Researcher: The target is an AlpA family phage regulatory protein from Thermodesulfobacteriota: MTTHKTTQGKSNEFATPKLLRLRQVLQIIPVSRSTWWSGVRDGRFPRPIKLSIGCTCWRESDVLRLVEGENSTRQTD
The starting antibody Fv, numbered sequentially along each chain, is: VH: EVQLVESGGGLVQPGGSLRLSCAASGFPFYLHSIHWVRQAPGKGLEWVAYIRIRSGRTSYADSVKGRFTISADTSKNTAYLQMNSLRAEDTAVYYCARNAVGQGLAFAYWGQGTLVTVSS VL: DIQMTQSPSSLSASVGDRVTITCRASQSISSYLAWYQQKPGKAPKLLIYSASRLQSGVPSRFSGSRSGTDFTLTISSLQPEDFATYYCQQTYSYPLTFGQGTKVEIK

Predicted starting complex, target first:
């Protein structure tokens, strides 16, 4: 049976790279808000992108890399 | 609570086939990778294969390429290891394992293991 | 493929001893190294990830360190429950590979 990978909500497979707000990150990464920021500070979690004042986000690909265990600095492929 | 439970092990003749299951619970299965690691009796650990469930990407150890196929069914939260053309050296306890988020490819979660014996 | 050479293959020690196990990678793996403990009939248990980071719930007598491609697991004061087999694993690249194991036995 064919399985569709289309996500619900704000993205699909043909969209530009998806950016996530902290609430969306925490839906993927099941840690507390304070644990997340501690990890960002000490380099365990990806640094945010500040699009504007009050608009802090993360690339979905960077967040998913944490789940997958991939080394962020090694990949050219 | 993350849980992984293997099943499907047993006694099989050389050249036979067997399918192992890894039933997962307590985490969003679709977002993760599942690995198989085996251990022959009295021997060390050998990584066998993985599947990145969201993309379907797989990789295999050279010792099993062409004979083993890893797959997943997201509707059942279960990964599978189809083992064909089994050999005596495939005799082992087979574990499924998962890394913890933010800990790289270190395996924080393991099932109890299922024994596969390949013998005439 | 990255070979992980673990030594010694076995050792005998007494409760209270300081125990050191080493693991050498055949190439640079940065700090992408994990240590596991395994008791007979049980799955491996993660002790250390990223060469030196202690896994939650693991006693502080366990520690890990790195010098280049040489990695060390240290048990500062061996306890009765620490008699087990220990494995290192490189977490740098596929195929993931383990050391051959070190059996720690009661003297």
């Amino acid at each position: 049976m064919t399985t569709h990978k289309t996500t619900q909500g704000k993205s699909n497979e043909f969209a530009t790279p998806k950016l996530l707000r902290l609430r969306q990150v925490l839906q993927i990464i099941p840690v507390s808000r304070s644990t997340w920021w501690s990890g960002v500070r000490d380099g365990r979690f990806p640094r945010p992108i500040k699009l504007s004042i009050g608009c802090t986000c993360w690339r979905e690909s960077d967040v998913l890399r944490l789940v997958e265990g991939e080394n962020s600095t090694r990949q050219t492929d | 609570e993350v849980q992984l439970v293997e099943s499907g092990g047993g006694l099989v003749q050389p050249g036979g086939s067997l399918r192992l299951s890894c039933a997962a619970s307590g985490f969003p299965f679709y977002l993760h990778s599942i690995h198989w690691v085996r251990q022959a009796p009295g021997k060390g650990l050998e990584w066998v294969a993985y599947i990145r469930i969201r993309s379907g990407r797989t990789s295999y150890a050279d010792s099993v390429k062409g004979r083993f196929t890893i797959s997943a069914d997201t509707s059942k939260n279960t990964a599978y290891l189809q083992m064909n053309s089994l050999r005596a050296e495939d005799t082992a306890v087979y574990y499924c394992a998962r890394n913890a988020v933010g800990q790289g490819l270190a395996f924080a979660y393991w099932g109890q293991g299922t024994l596969v014996t390949v013998s005439s | 493929d990255i070979q992980m050479t673990q030594s010694p293959s076995s050792l005998s020690a007494s409760v209270g001893d300081r125990v050191t196990i080493t693991c050498r990678a055949s190439q640079s793996i940065s700090s992408y190294l994990a240590w596991y403990q395994q008791k007979p009939g049980k799955a491996p248990k993660l002790l250390i990830y990223s060469a030196s980071r202690l896994q939650s719930g693991v006693p502080s007598r366990f520690s890990g360190s790195r010098s280049g491609t040489d990695f060390t697991l240290t048990i500062s004061s061996l306890q009765p429950e620490d008699f087990a087999t220990y494995y290192c694993q490189q977490t740098y690249s596929y195929p993931l590979t383990f050391g051959q194991g070190t059996k720690v036995e009661i003297k």

Modeller: The structures and binding effects here are all computed predictions, not measurements.

Researcher: H:S55G changes a CDR-H2 serine with no steady target contact. Would dropping it mean missing a better binder?

Modeller: No, predicted binding is about the same. Glycine makes no steady contact either, so the parent stays.

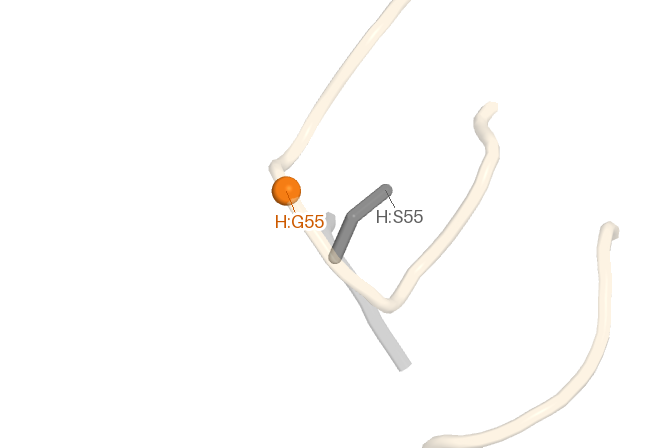
H:S55G, with no target residue close enough to draw; close-ups show old side chains in gray, new ones in orange and target residues in blue. Dashes in these pictures mark polar contacts in a single prediction; the text goes by what most predictions agree on, which may be fewer bonds.

Researcher: In CDR-L1, L:Y32 rests against target N71. Would L:Y32H make the complex more or less stable?

Modeller: About equally stable in the model. Histidine keeps the packing and hydrogen-bonds to N71, but that brings no evident gain. The parent is unchanged.

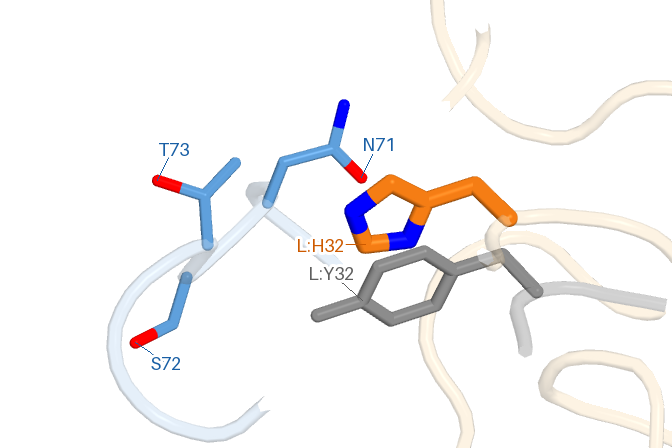
L:Y32H beside target N71, S72 and T73.

Researcher: Evaluate H:V101F/L:Y92N. The CDR-H3 valine packs against target I29, L66 and V67, while the CDR-L3 residue's backbone hydrogen-bonds to N71.

Modeller: Predicted affinity decreases, so the parent stays. No reliable pose emerges. Phenylalanine may be too bulky for that hydrophobic patch, but either edit could be responsible.

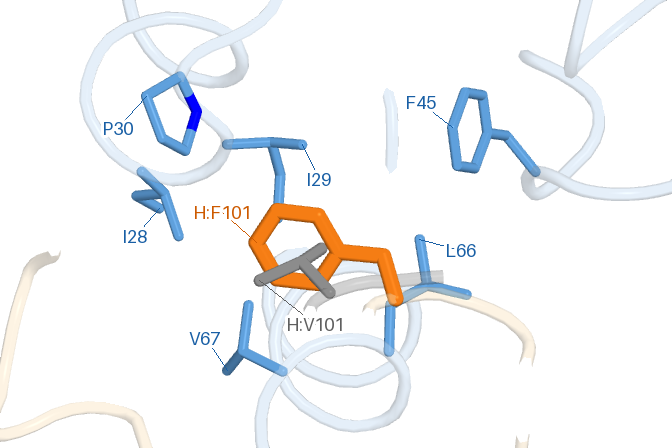
H:V101F near target I29, L66 and V67.

Researcher: How does H:R52N/L:Y92E stack up against the parent? In CDR-H2, H:R52 lies against target E68 and forms salt bridges with E68 and E70; L:Y92 has that backbone bond.

Modeller: Roughly level in predicted binding, and not adopted. Asparagine packs against and hydrogen-bonds to E68, the backbone bond to N71 survives, and H:R54 gains contact with target L64. The lost salt bridges seem replaceable.

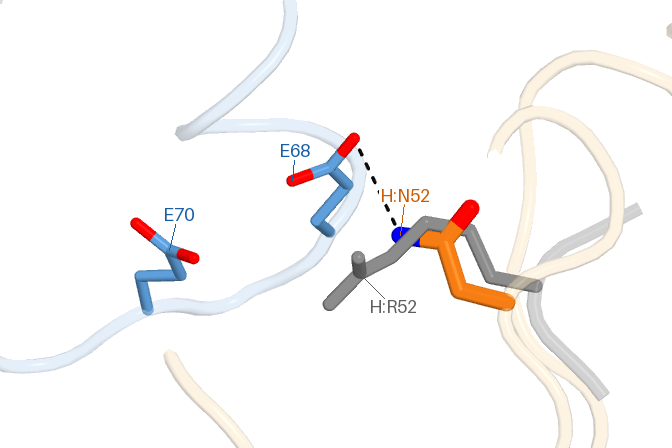
H:R52N with target E68 and E70.

Researcher: I'm tempted to skip H:L31F/H:V101I. The CDR-H1 leucine only grazes target L64 and V67, and the valine sits on I29, L66 and V67. Would I miss a better binder?

Modeller: Yes, it is predicted to bind better and becomes the parent. Phenylalanine packs against target I28 and L64, while isoleucine keeps the valine's partners. The pose shifts, and L:R53 stops packing against the like-charged target R44. Fuller hydrophobic burial probably helps, though neither edit can be credited alone.

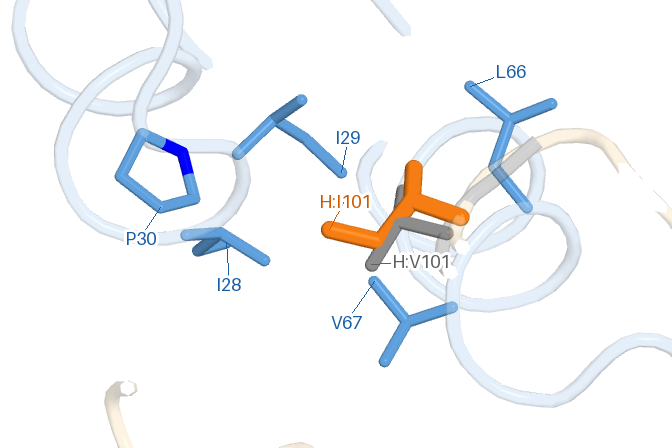
H:V101I among target I29, L66 and V67.

Researcher: H:R54 touches target L64 and forms a salt bridge with E68; L:Y32 still contacts N71. What would H:R54E/L:Y32R do to the complex?

Modeller: It is predicted to be far less stable, with no dependable pose, so we keep the parent. Glutamate may repel E68, though the light-chain arginine could also be at fault.

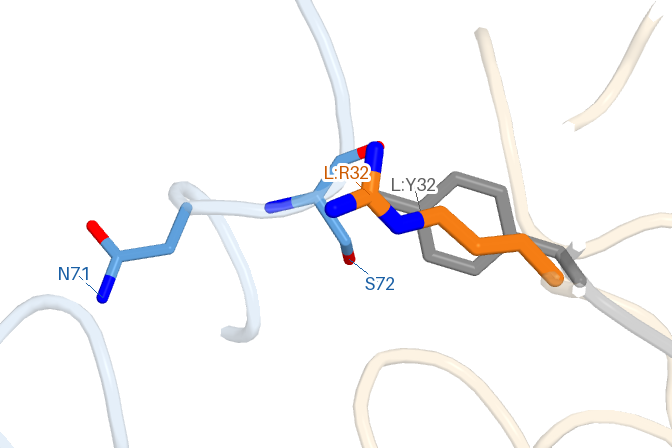
L:Y32R near target N71 and S72.

Researcher: What is the effect of H:R52Y/H:R57L on affinity? H:R52 pairs with target E68 and E70, while H:R57, also in CDR-H2, has no consistent contact.

Modeller: Predicted affinity falls sharply and the pose is uncertain; the parent stands. Asparagine was tolerated at H:52, so lost salt bridges alone are an unlikely explanation. The ring's bulk, or removing both positive charges near acidic residues, might matter.

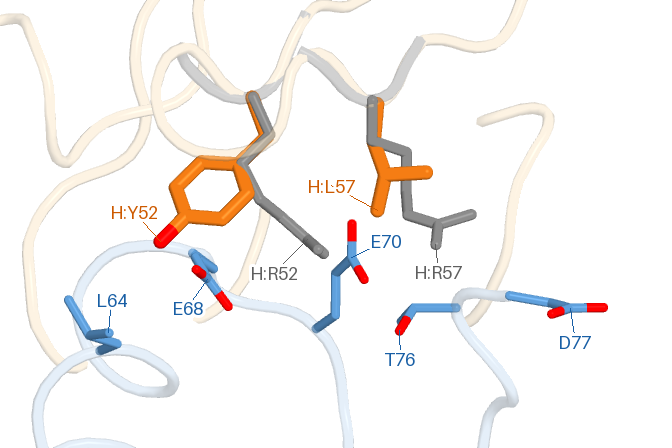
H:R52Y/H:R57L laid onto the parent's pose, with target L64, E68, E70, T76 and D77.

Researcher: How does H:H32Y/L:Y32N compare with the parent? The CDR-H1 histidine packs against target V67, and the light-chain tyrosine against N71.

Modeller: Far ahead in predicted binding, making it the new parent. H:Y32 keeps V67 and hydrogen-bonds to the backbone of target I28, while L:N32 has no steady contact. The pose shifts: H:P28 settles against I28 and P30, and L:R66 forms a salt bridge with target D77. H:F31 leaves L64, and H:I101 leaves L66 and V67. Tyrosine's longer reach plausibly anchors this arrangement, though the edits arrive together.

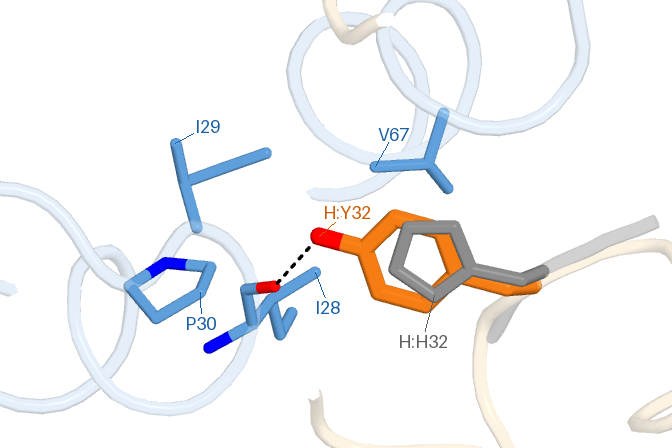
H:H32Y with target I28, I29, P30 and V67.

Researcher: Would leaving out H:S33T/H:L105W cost me a better binder? The CDR-H1 serine has no steady contact, and the CDR-H3 leucine lies against target G69.

Modeller: No, leave it out; predicted binding declines. Threonine packs against target E68 and hydrogen-bonds to its backbone, and tryptophan touches G69 and R74. The pose moves, H:F31 and H:R54 meet L64, and H:R54 trades its E68 salt bridge for E60. The added bulk may force a poorer fit despite the new contacts.

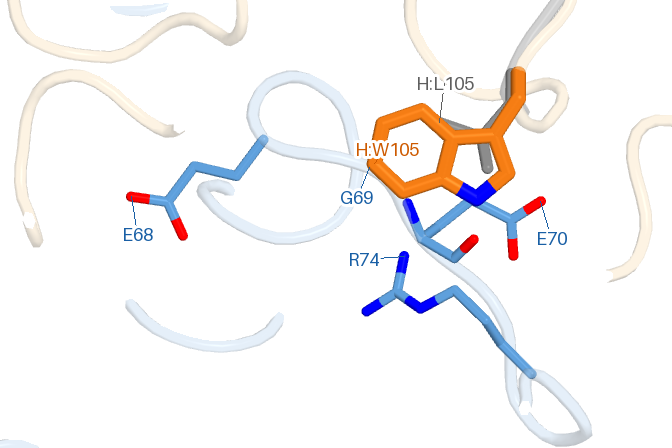
H:L105W with the parent laid onto the new pose, near target E68, G69, E70 and R74.

Researcher: H:A100 in CDR-H3 just brushes target L66. Would H:A100G make the complex more or less stable?

Modeller: More stable, by prediction, and it joins the parent. Glycine also only brushes L66, so contacts don't explain the gain. Its backbone freedom might let the loop sit more comfortably.

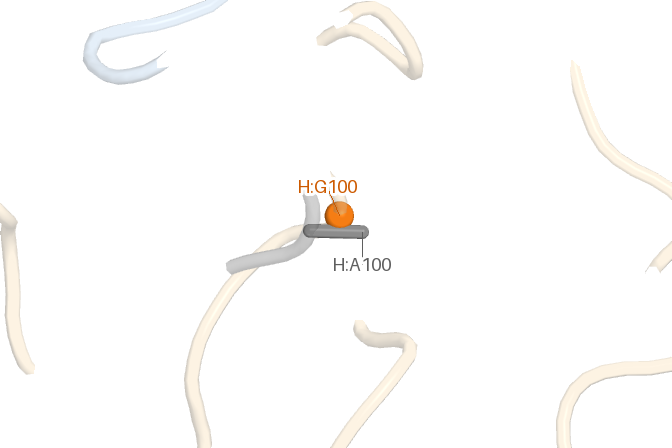
H:A100G, with no target residue close enough to draw.

Researcher: Evaluate H:R54K/H:L105I. The arginine now only skims target L64 and E68, and the leucine rests on G69.

Modeller: Computed affinity decreases, so the parent stays. Lysine forms a salt bridge with target E60, and isoleucine keeps G69. H:F31 gains L64, and H:S33 bonds to the E68 backbone. These contacts don't account for the decline, although both variants replacing H:L105 draw H:54 toward E60.

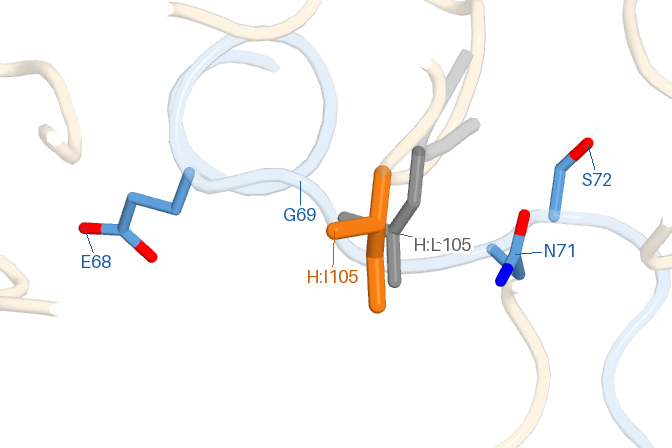
H:L105I near target E68, G69, N71 and S72.

Researcher: Where does H:F27Y/H:G104L stand against the parent? The CDR-H1 phenylalanine is in faint contact with target P30, as is the CDR-H3 glycine with G69.

Modeller: Roughly level in predicted binding, so it isn't carried forward. Tyrosine has no steady contact, and leucine hardly reaches G69. H:R54 gains L64 and L:S30 hydrogen-bonds to target D77, without evident benefit. Both edited positions look peripheral.

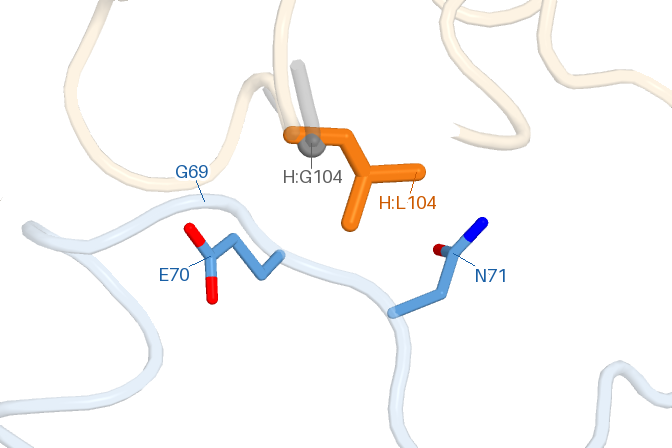
H:G104L beside target G69, E70 and N71.

Researcher: H:I101 packs against target I29. If I drop H:I101F, do I miss a better binder?

Modeller: No, drop it; modelled binding weakens. The ring touches target I29, V31, F45 and L66, yet wider contact need not mean a better fit. With the earlier phenylalanine variant here, this suggests the site prefers a smaller, branched side chain.

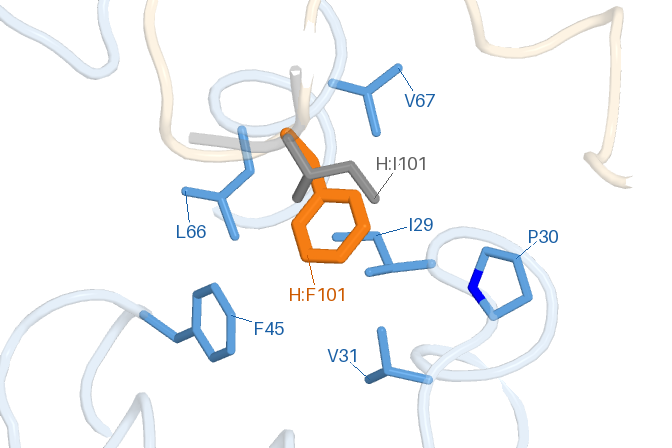
H:I101F among target I29, V31, F45 and L66.

Researcher: H:Y32 bonds to the target's I28 backbone and touches V67, while L:N32 has no steady partner. How stable would the complex be with H:Y32P/L:N32R?

Modeller: Far less stable in the prediction, with no trustworthy pose; the parent holds. Proline cannot donate that hydrogen bond and may distort the loop. But arginine at L:32 appeared in another much poorer variant, so the cause is unresolved.

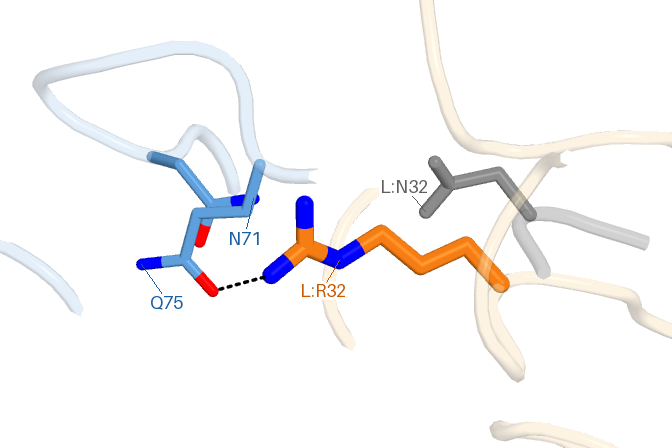
L:N32R near target N71 and Q75.

Researcher: Assess H:Y32W/H:G104S for affinity. The tyrosine holds the target's I28 backbone and V67, and the glycine grazes G69.

Modeller: Predicted affinity decreases, and the parent stays. Tryptophan keeps both interactions, serine still only grazes G69, and H:I101 gains target F45. The contacts offer no explanation; the larger ring may fit less well, or serine may constrain CDR-H3.

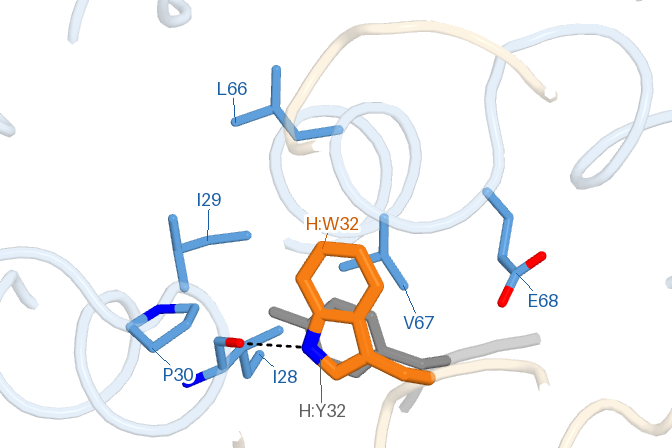
H:Y32W with target I28, I29, P30 and V67.

Researcher: How does H:Y32H alone stack up, replacing the tyrosine that contacts the target's I28 backbone and V67?

Modeller: Behind the parent in predicted binding. Histidine keeps V67 but loses the hydrogen bond, and H:P28 comes away from I28. H:R52 gains a salt bridge with E68 and H:I101 regains L66, apparently without compensating. This isolates a benefit from tyrosine, probably through its reach to the backbone.

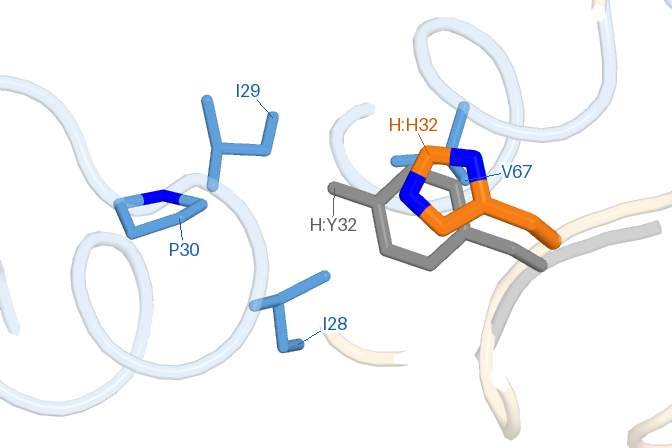
H:Y32H near target I28, I29, P30 and V67.

Researcher: Which design is best overall?

Modeller: The parent carrying H:L31F/H:H32Y/H:A100G/H:V101I/L:Y32N, predicted to bind far better than the start, with a confidently modelled interface: VH: EVQLVESGGGLVQPGGSLRLSCAASGFPFYFYSIHWVRQAPGKGLEWVAYIRIRSGRTSYADSVKGRFTISADTSKNTAYLQMNSLRAEDTAVYYCARNGIGQGLAFAYWGQGTLVTVSS VL: DIQMTQSPSSLSASVGDRVTITCRASQSISSNLAWYQQKPGKAPKLLIYSASRLQSGVPSRFSGSRSGTDFTLTISSLQPEDFATYYCQQTYSYPLTFGQGTKVEIK

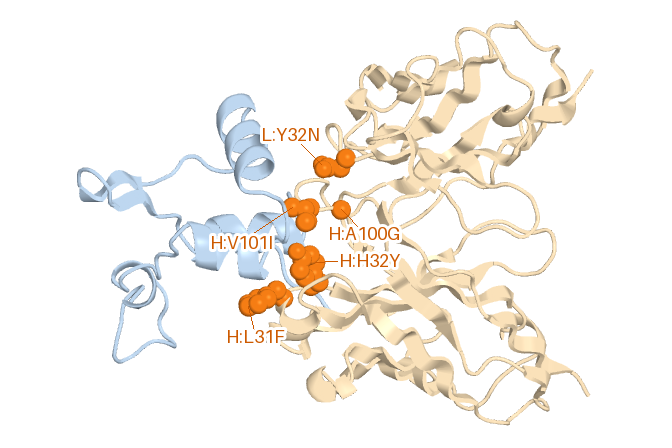
The final complex, with the target in pale blue, the binder in pale orange and side chains that differ from the start as orange spheres.

Researcher: What does this target want from a binder?

Modeller: The predictions favor hydrophobic packing combined with hydrogen bonds to the target's backbone, carried by the heavy chain. H:P28 covers target I28 and P30, aromatic H:F31 meets I28, and branched H:I101 meets I29. Tyrosine at H:32 spans V67 and the I28 backbone. H:N99 and the backbone of H:G102 bond to the main chain at the helical V67 and L66, respectively, and glycine is preferred to alanine at H:100. H:L105 rests on G69, and H:R52 on E68, where polar asparagine also seems tolerable.

They disfavor phenylalanine at H:101 and histidine at H:32. On weaker evidence from paired edits, avoid proline or tryptophan at H:32, tyrosine at H:52, glutamate at H:54, arginine at L:32 and replacing H:L105. Extra contacts alone do not reliably improve predicted binding.